Side-chain variants of a minibinder against phosphoenolpyruvate--glycerone phosphotransferase

The starting design was a 93-residue minibinder that set its first and fourth helices against a phosphoenolpyruvate--glycerone phosphotransferase from Actinomycetota. All structures, and the effect of every edit, came from computational prediction and were not measured.

Target sequence, possibly one domain of the enzyme: MVGLVLVSHSSKVAEGTAELVEQMAGEVRVRSVGGDAEGGIGTDPERIQSAIEEIDSGDGVLVFMDLGSAILSAETVLEMLDADLRDRTRLVNAPFVEGAFAAGVAAAAGSDLEECLEAADQARTEPKIPDQ

Starting binder: SREERLVREMQSILARLLARFYGPEAGRAIMAEVNKVASPITDPDELTERILGIIRRRGKEYAEELGIPELDFRNFVKIAEFLLRMLIAKARQ

This is the structural model for those sequences.
């Protein structure tokens, strides 16, 4: 099953999003990574790396980021992964909550990495409020 | 030598990281300070601490001048430390 890693500057944001995905999408492989090592706001590349390595089943990993400053952290981590894992790990350019939920639903249905990524990407274009 | 290759790799990757975070001008200025201490005869762990010291002092000055938030700067220092330590670990395998 494709694994999901949810990276946020806030542990509460990452954990809450993981809980939502787990409750609404069924049995999914999700890890939340948030906050710095001291319990404050920030990111920790070592924890991102560990989450990717732990969640990987061989079917690929999707990494979600809530704010742009987490992108440099995640990109640096990917560069340092073993080549095989790096090749099956993707950074997702989609809204954090909506993208993670869409990918989680696809993953729980047995979709492969590209299908899960496509599901997350479609969340980019869905308005929350009908045309006003 | 292995030590020479490690130092060159540290310099190459760190230069790209600094340019990404600070922009090319400030990144080059900080890298110039790093190059003054980059030596294959210095223990790699000691070299890493010297580089991080430069970033914590000179890199902080540039971040303040450029209006980079303190949170982003603190996260950058962690990224730089992670990168340098991972390069050392790979070289020792």
């Amino acid at each position: 099953m494709v694994g999901l890693v949810l990276v946020s500057h806030s542990s509460k944001v990452a954990e809450g999003t993981a809980e939502l995905v787990e409750q609404m999408a069924g049995e999914v492989r999700v890890r939340s990574v948030g906050g710095d090592a001291e319990g404050g706001i920030g990111t920790d590349p070592e924890r991102i790396q560990s989450a990717i390595e732990e969640i990987d089943s061989g079917d690929g990993v999707l990494v979600f980021m809530d704010l742009g400053s987490a992108i440099l952290s995640a990109e640096t981590v990917l560069e340092m992964l073993d080549a095989d894992l790096r090749d099956r790990t993707r950074l997702v350019n989609a809204p954090f909550v909506e993208g993670a939920f869409a990918a989680g639903v696809a993953a729980a249905a047995g979709s492969d990495l590209e299908e899960c990524l496509e599901a997350a990407d479609q969340a980019r274009t869905e308005p929350k409020i009908p045309d006003q | 030598s292995r030590e020479e290759r490690l130092v060159r790799e540290m310099q190459s990757i760190l230069a790209r990281l600094l340019a990404r975070f600070y922009g090319p001008e400030a990144g080059r200025a900080i890298m110039a300070e790093v190059n003054k201490v980059a030596s294959p005869i210095t223990d790699p762990d000691e070299l890493t601490e010297r580089i991080l010291g430069i970033i914590r002092r000179r890199g902080k000055e540039y971040a303040e001048e450029l209006g980079i938030p303190e949170l982003d700067f603190r996260n950058f220092v962690k990224i730089a430390e992670f990168l340098l330590r991972m390069l050392i670990a790979k070289a020792r395998q």

Helix 4 supplied most of the interface. Its I79 lay against target L72, S73 and T76, while its F82 nestled among target P45, E46, Q49, T76, V77 and M80. Binder L83, M86 and L87 gathered around target M80. From helix 1, L17, R20 and F21 covered target L72, and R16 and R20 formed salt bridges with target E79 and E75, respectively. Each trial edited the best binder so far, called the template, and was compared with it.

1. D72V with F82Y left predicted affinity about the same, and the template was kept. Binder D72 had only grazed target S69, and valine found no steady partner. Y82 retained most of the phenylalanine's packing and added a hydrogen bond to target Q49, with no net benefit for the pair.

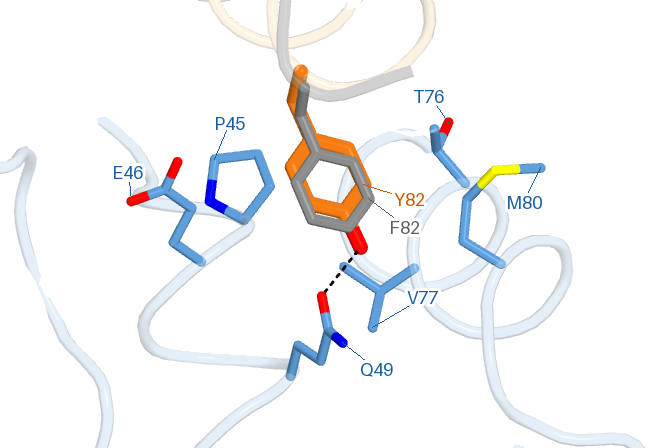
F82Y, with the old side chain in gray, the new one in orange, and target P45, E46, Q49, T76, V77 and M80 in blue. Only one of the repeated predictions is pictured each time, with dashes for its possible hydrogen bonds; a bond that most other predictions lack is treated as absent in the text.

2. R16M with L83F was predicted to impair binding severely. The variant could not be placed reliably, so its contacts were unknown. Methionine could not have kept the salt bridge to target E79, and phenylalanine may have been too bulky for the leucine's place against target T76 and M80.

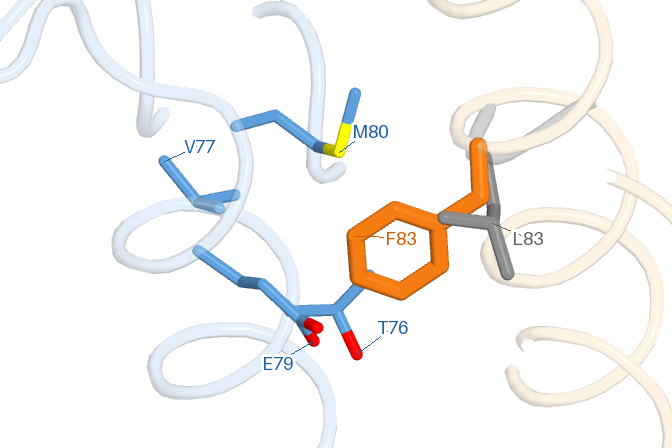
L83F laid onto the template's pose, beside target T76, V77, E79 and M80.

3. D72F with M86G made little difference to predicted binding and was not retained. F72 merely brushed target H9 and S69. Glycine gave up the methionine's packing on target M80, which binder L83 also lost. Binder K90 may have compensated by settling against that residue and hydrogen bonding to the backbone of target E79.

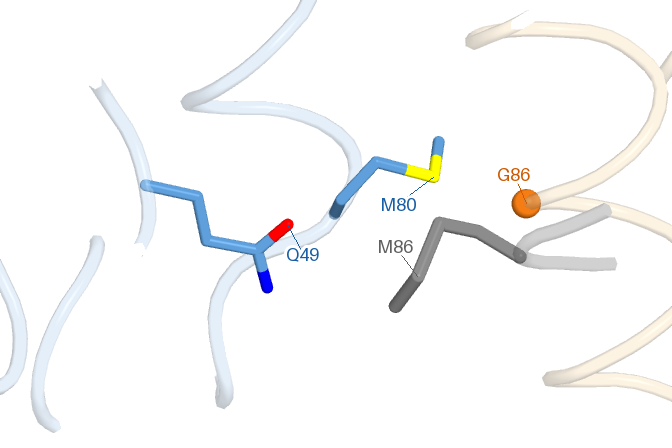
M86G beside target Q49 and M80.

4. With K78I and I79E, predicted affinity fell steeply. No dependable pose emerged. The first edit removed the charge that had paired with target E38. The second put a carboxylate where isoleucine had covered target L72, S73 and T76, probably a costly place to shield a charge from water.

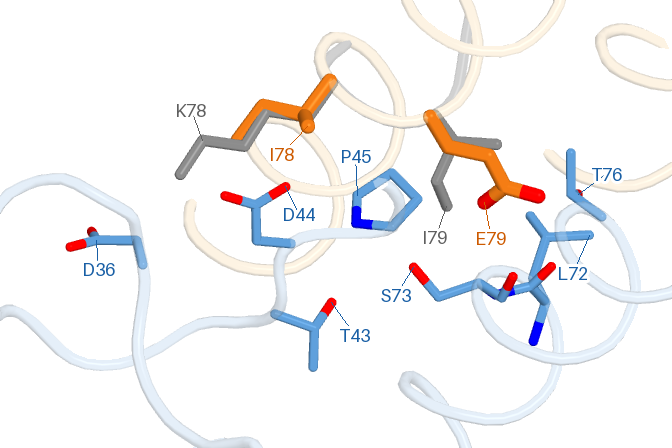
I79E and K78I laid onto the template's pose, near target D36, T43, L72, S73 and T76.

5. N75D with F76L was predicted to bind about as well as the template, which stayed. D75 kept the asparagine's bond to the backbone of target T43 and added hydrogen bonds to target H9, T43 and S69. Leucine, however, lost the ring's contact with target L72. The polar gain and nonpolar loss may have cancelled.

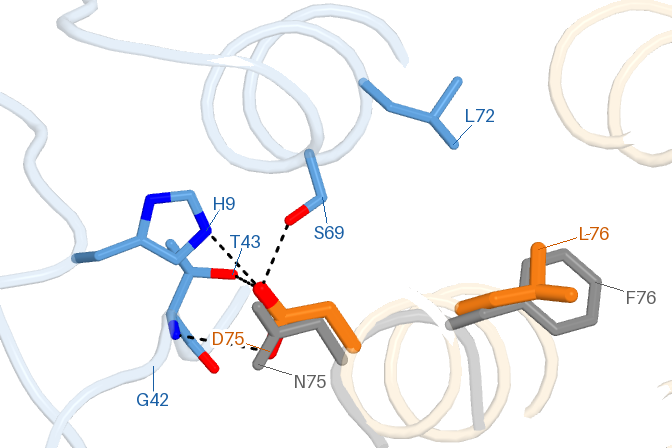
N75D and F76L with target H9, G42, T43, S69 and L72.

6. R74Q with F82L was predicted to bind far more weakly, and its position on the target was uncertain. Binder R74 had made no lasting contact, so suspicion fell on position 82, where leucine would fill less of the broad site between target P45 and M80 than a ring.

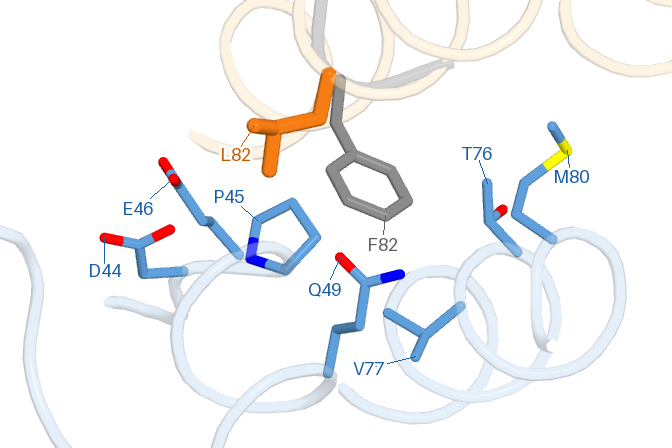
F82L laid onto the template's pose, among target P45, E46, Q49, T76, V77 and M80.

7. With I13Y and F82Y, predicted affinity rose sharply, and this variant became the template. On helix 1, I13 had lacked a steady partner, whereas tyrosine reached target E79 and M80. Y82 again bonded to target Q49, and binder K90 met target M80, although binder R16 lost its salt bridge. The neutral result of trial 1 pointed toward Y13, but the two tyrosines could have acted together.

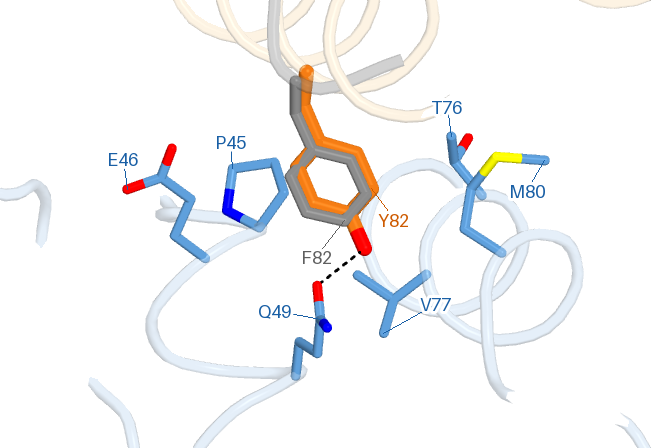
F82Y among target P45, E46, Q49, T76, V77 and M80.

8. Y13M with Y82P was predicted to bind much worse and yielded no trustworthy complex. Both rings that had flanked target M80 were gone, along with the hydroxyl that had bonded to target Q49. Proline, lacking a backbone amide hydrogen, may also have distorted helix 4.

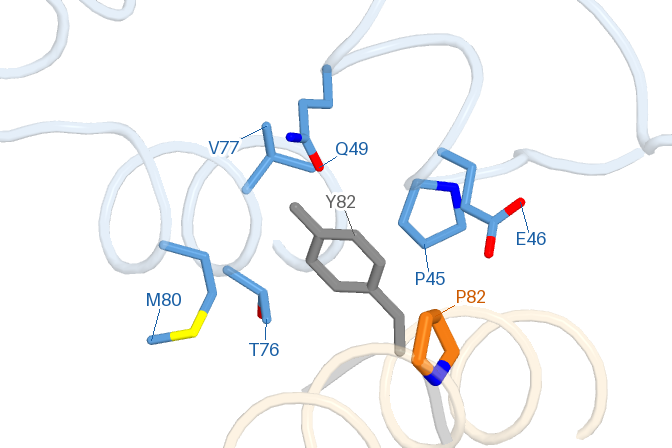
Y82P laid onto the template's pose, facing target P45, E46, Q49, T76, V77 and M80.

9. L71V with D72E was predicted to improve binding, and both edits entered the template. Valine preserved the leucine's contact with target I41. Where aspartate had scarcely reached target S69, glutamate hydrogen bonded to its side chain and backbone, bonded to target H9 and rested against target G68 and S69. The extra methylene plausibly brought the carboxylate within range of these donors.

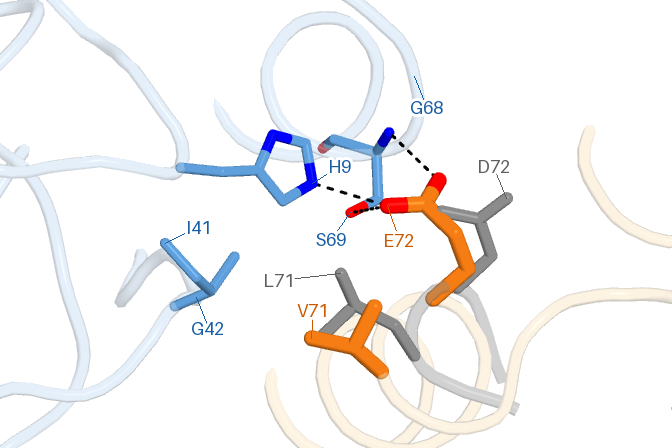
D72E and L71V with target H9, I41, G42, G68 and S69.

10. Predicted affinity fell greatly with R20W and V71Y. Tryptophan still lay on target L72 but lacked the arginine's salt bridge to target E75. Y71 touched target H9 as well as I41, while binder E72 lost its packing on target G68 and S69, suggesting that the ring crowded its neighbor.

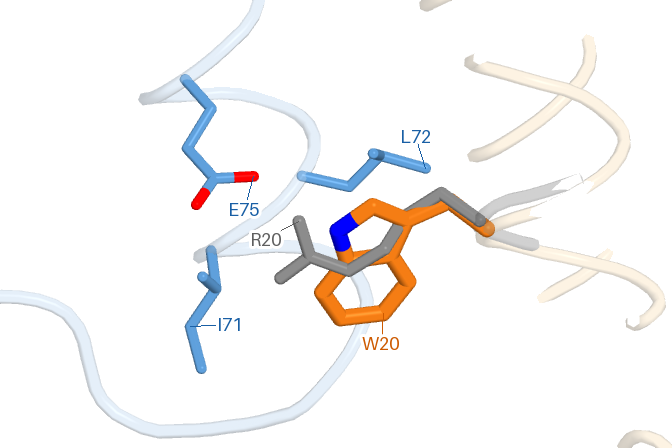
R20W beside target I71, L72 and E75.

11. Y13R with M86G left predicted binding essentially unchanged, so the template stood. Arginine exchanged the tyrosine's packing on target M80 for a salt bridge to target E79. This may have offset the reduced contact of binder G86 and L83 with target M80, and the approach of binder K90 to the like charge of target R86.

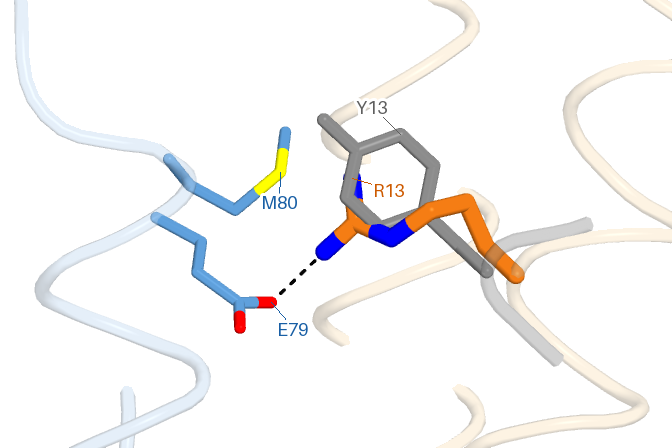
Y13R beside target E79 and M80.

12. E72R with K90M was predicted to weaken binding drastically, leaving no reliable pose. Arginine was presumably unsuited to target H9 and S69, where glutamate had accepted hydrogen bonds. Methionine also lacked the amino group with which binder K90 had bonded to the backbone of target M80.

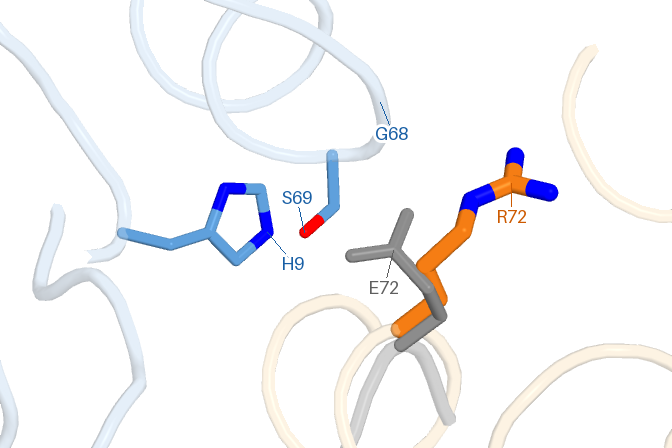
E72R laid onto the template's pose, near target H9, G68 and S69.

13. Y13I with E72K brought a large fall in predicted affinity, and the binder could not be placed with confidence. Lysine reversed the charge facing target H9 and S69, while isoleucine removed the ring that had lain on target M80. Either change could have been responsible.

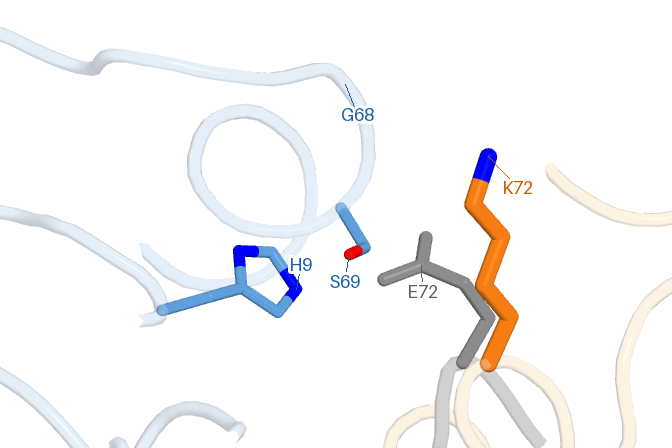
E72K near target H9, G68 and S69.

14. The variant carrying R20L and N75Y was predicted to bind far worse, with no well-defined pose. Leucine could not pair with target E75 as arginine had. Binder N75 had fitted against target G42 while bonding to target H9, S69 and the T43 backbone, in a niche probably too small for tyrosine.

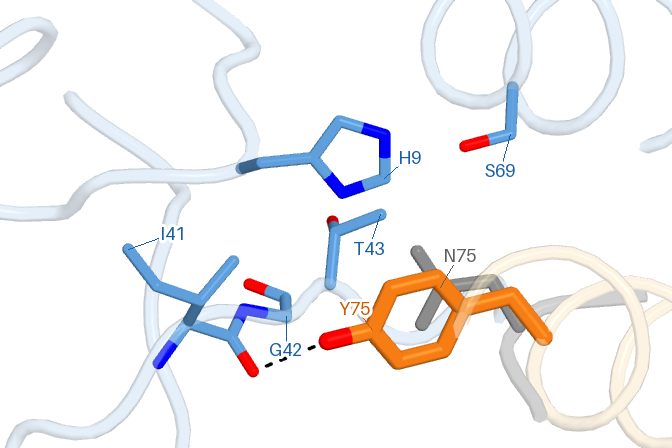
N75Y among target H9, I41, G42, T43 and S69.

15. V71M with F76W was predicted to bind more weakly. Both new side chains kept the old partners, target I41 and L72, and binder R85 gained a salt bridge to target E46. As in trial 10, however, the larger residue at 71 reached target H9 while binder E72 lost contact with target G68, again suggesting crowding.

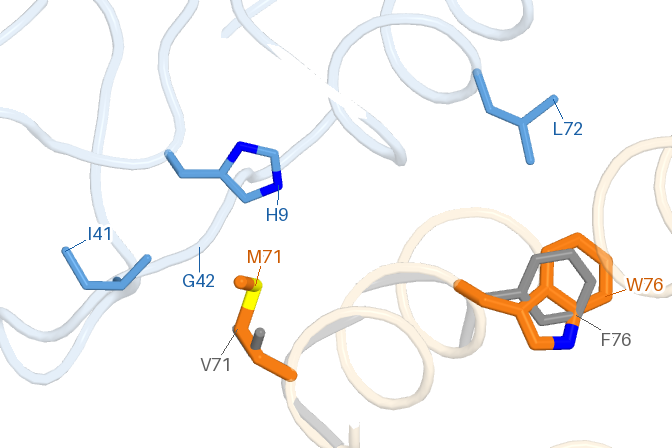
V71M and F76W with target H9, I41, G42 and L72.

16. R20K with L83A was predicted to bind more tightly and became the template. Lysine stayed on target L72 without the salt bridge to target E75, and alanine only skimmed target T76 and M80, where leucine had packed. Binder Y13 gained a hydrogen bond to target E79, but the contacts, mostly losses, did not readily explain the improvement.

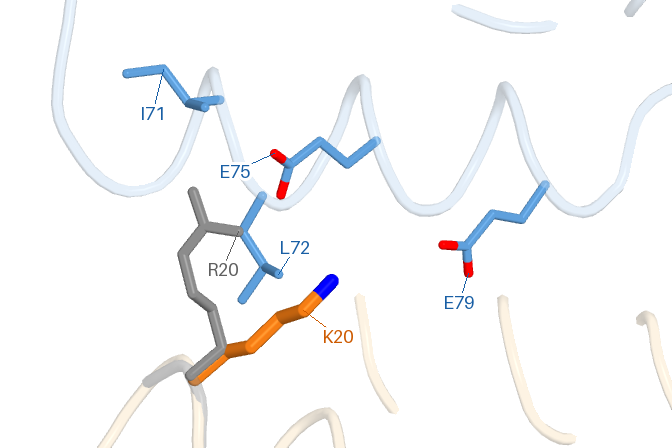
R20K beside target I71, L72, E75 and E79.

The best design overall was that of trial 16: SREERLVREMQSYLARLLAKFYGPEAGRAIMAEVNKVASPITDPDELTERILGIIRRRGKEYAEELGIPEVEFRNFVKIAEYALRMLIAKARQ

It carried I13Y, R20K, L71V, D72E, F82Y and L83A. Its interface was modelled with confidence, and it was predicted to bind far better than the starting design.

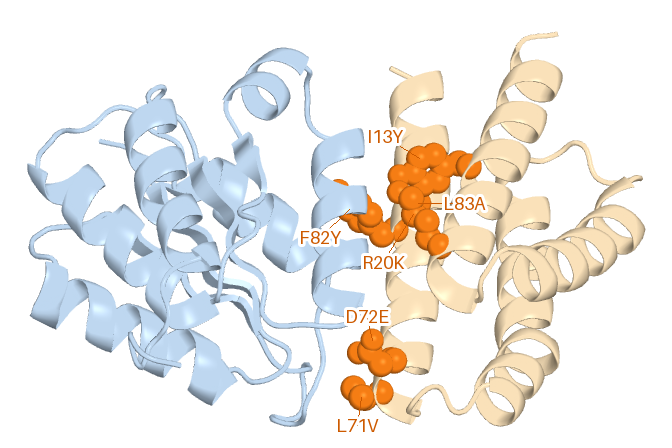
The final complex, with the target in pale blue, the binder in pale orange and the side chains that differ from the start as orange spheres.

Against this target, the predictions favored a largely nonpolar core: binder I79 on target L72, S73 and T76, an aromatic ring at binder position 82, and binder L17, F21 and F76 around target L72. Binder position 13 did best with a side chain able to reach target E79 or M80, either tyrosine or arginine, and position 20 with a long basic one. At the polar site around target H9 and S69, they favored glutamate at binder 72 and a compact hydrogen-bonding residue at 75, with a small aliphatic residue at 71. Binder positions 83 and 86 tolerated small side chains.

Because edits came in pairs, the liabilities remained inferences. The predictions disfavored binders with a positive charge at 72, a carboxylate at 79, leucine or proline at 82, a hydrophobic replacement at 20, or added bulk at 71, 75 or 83.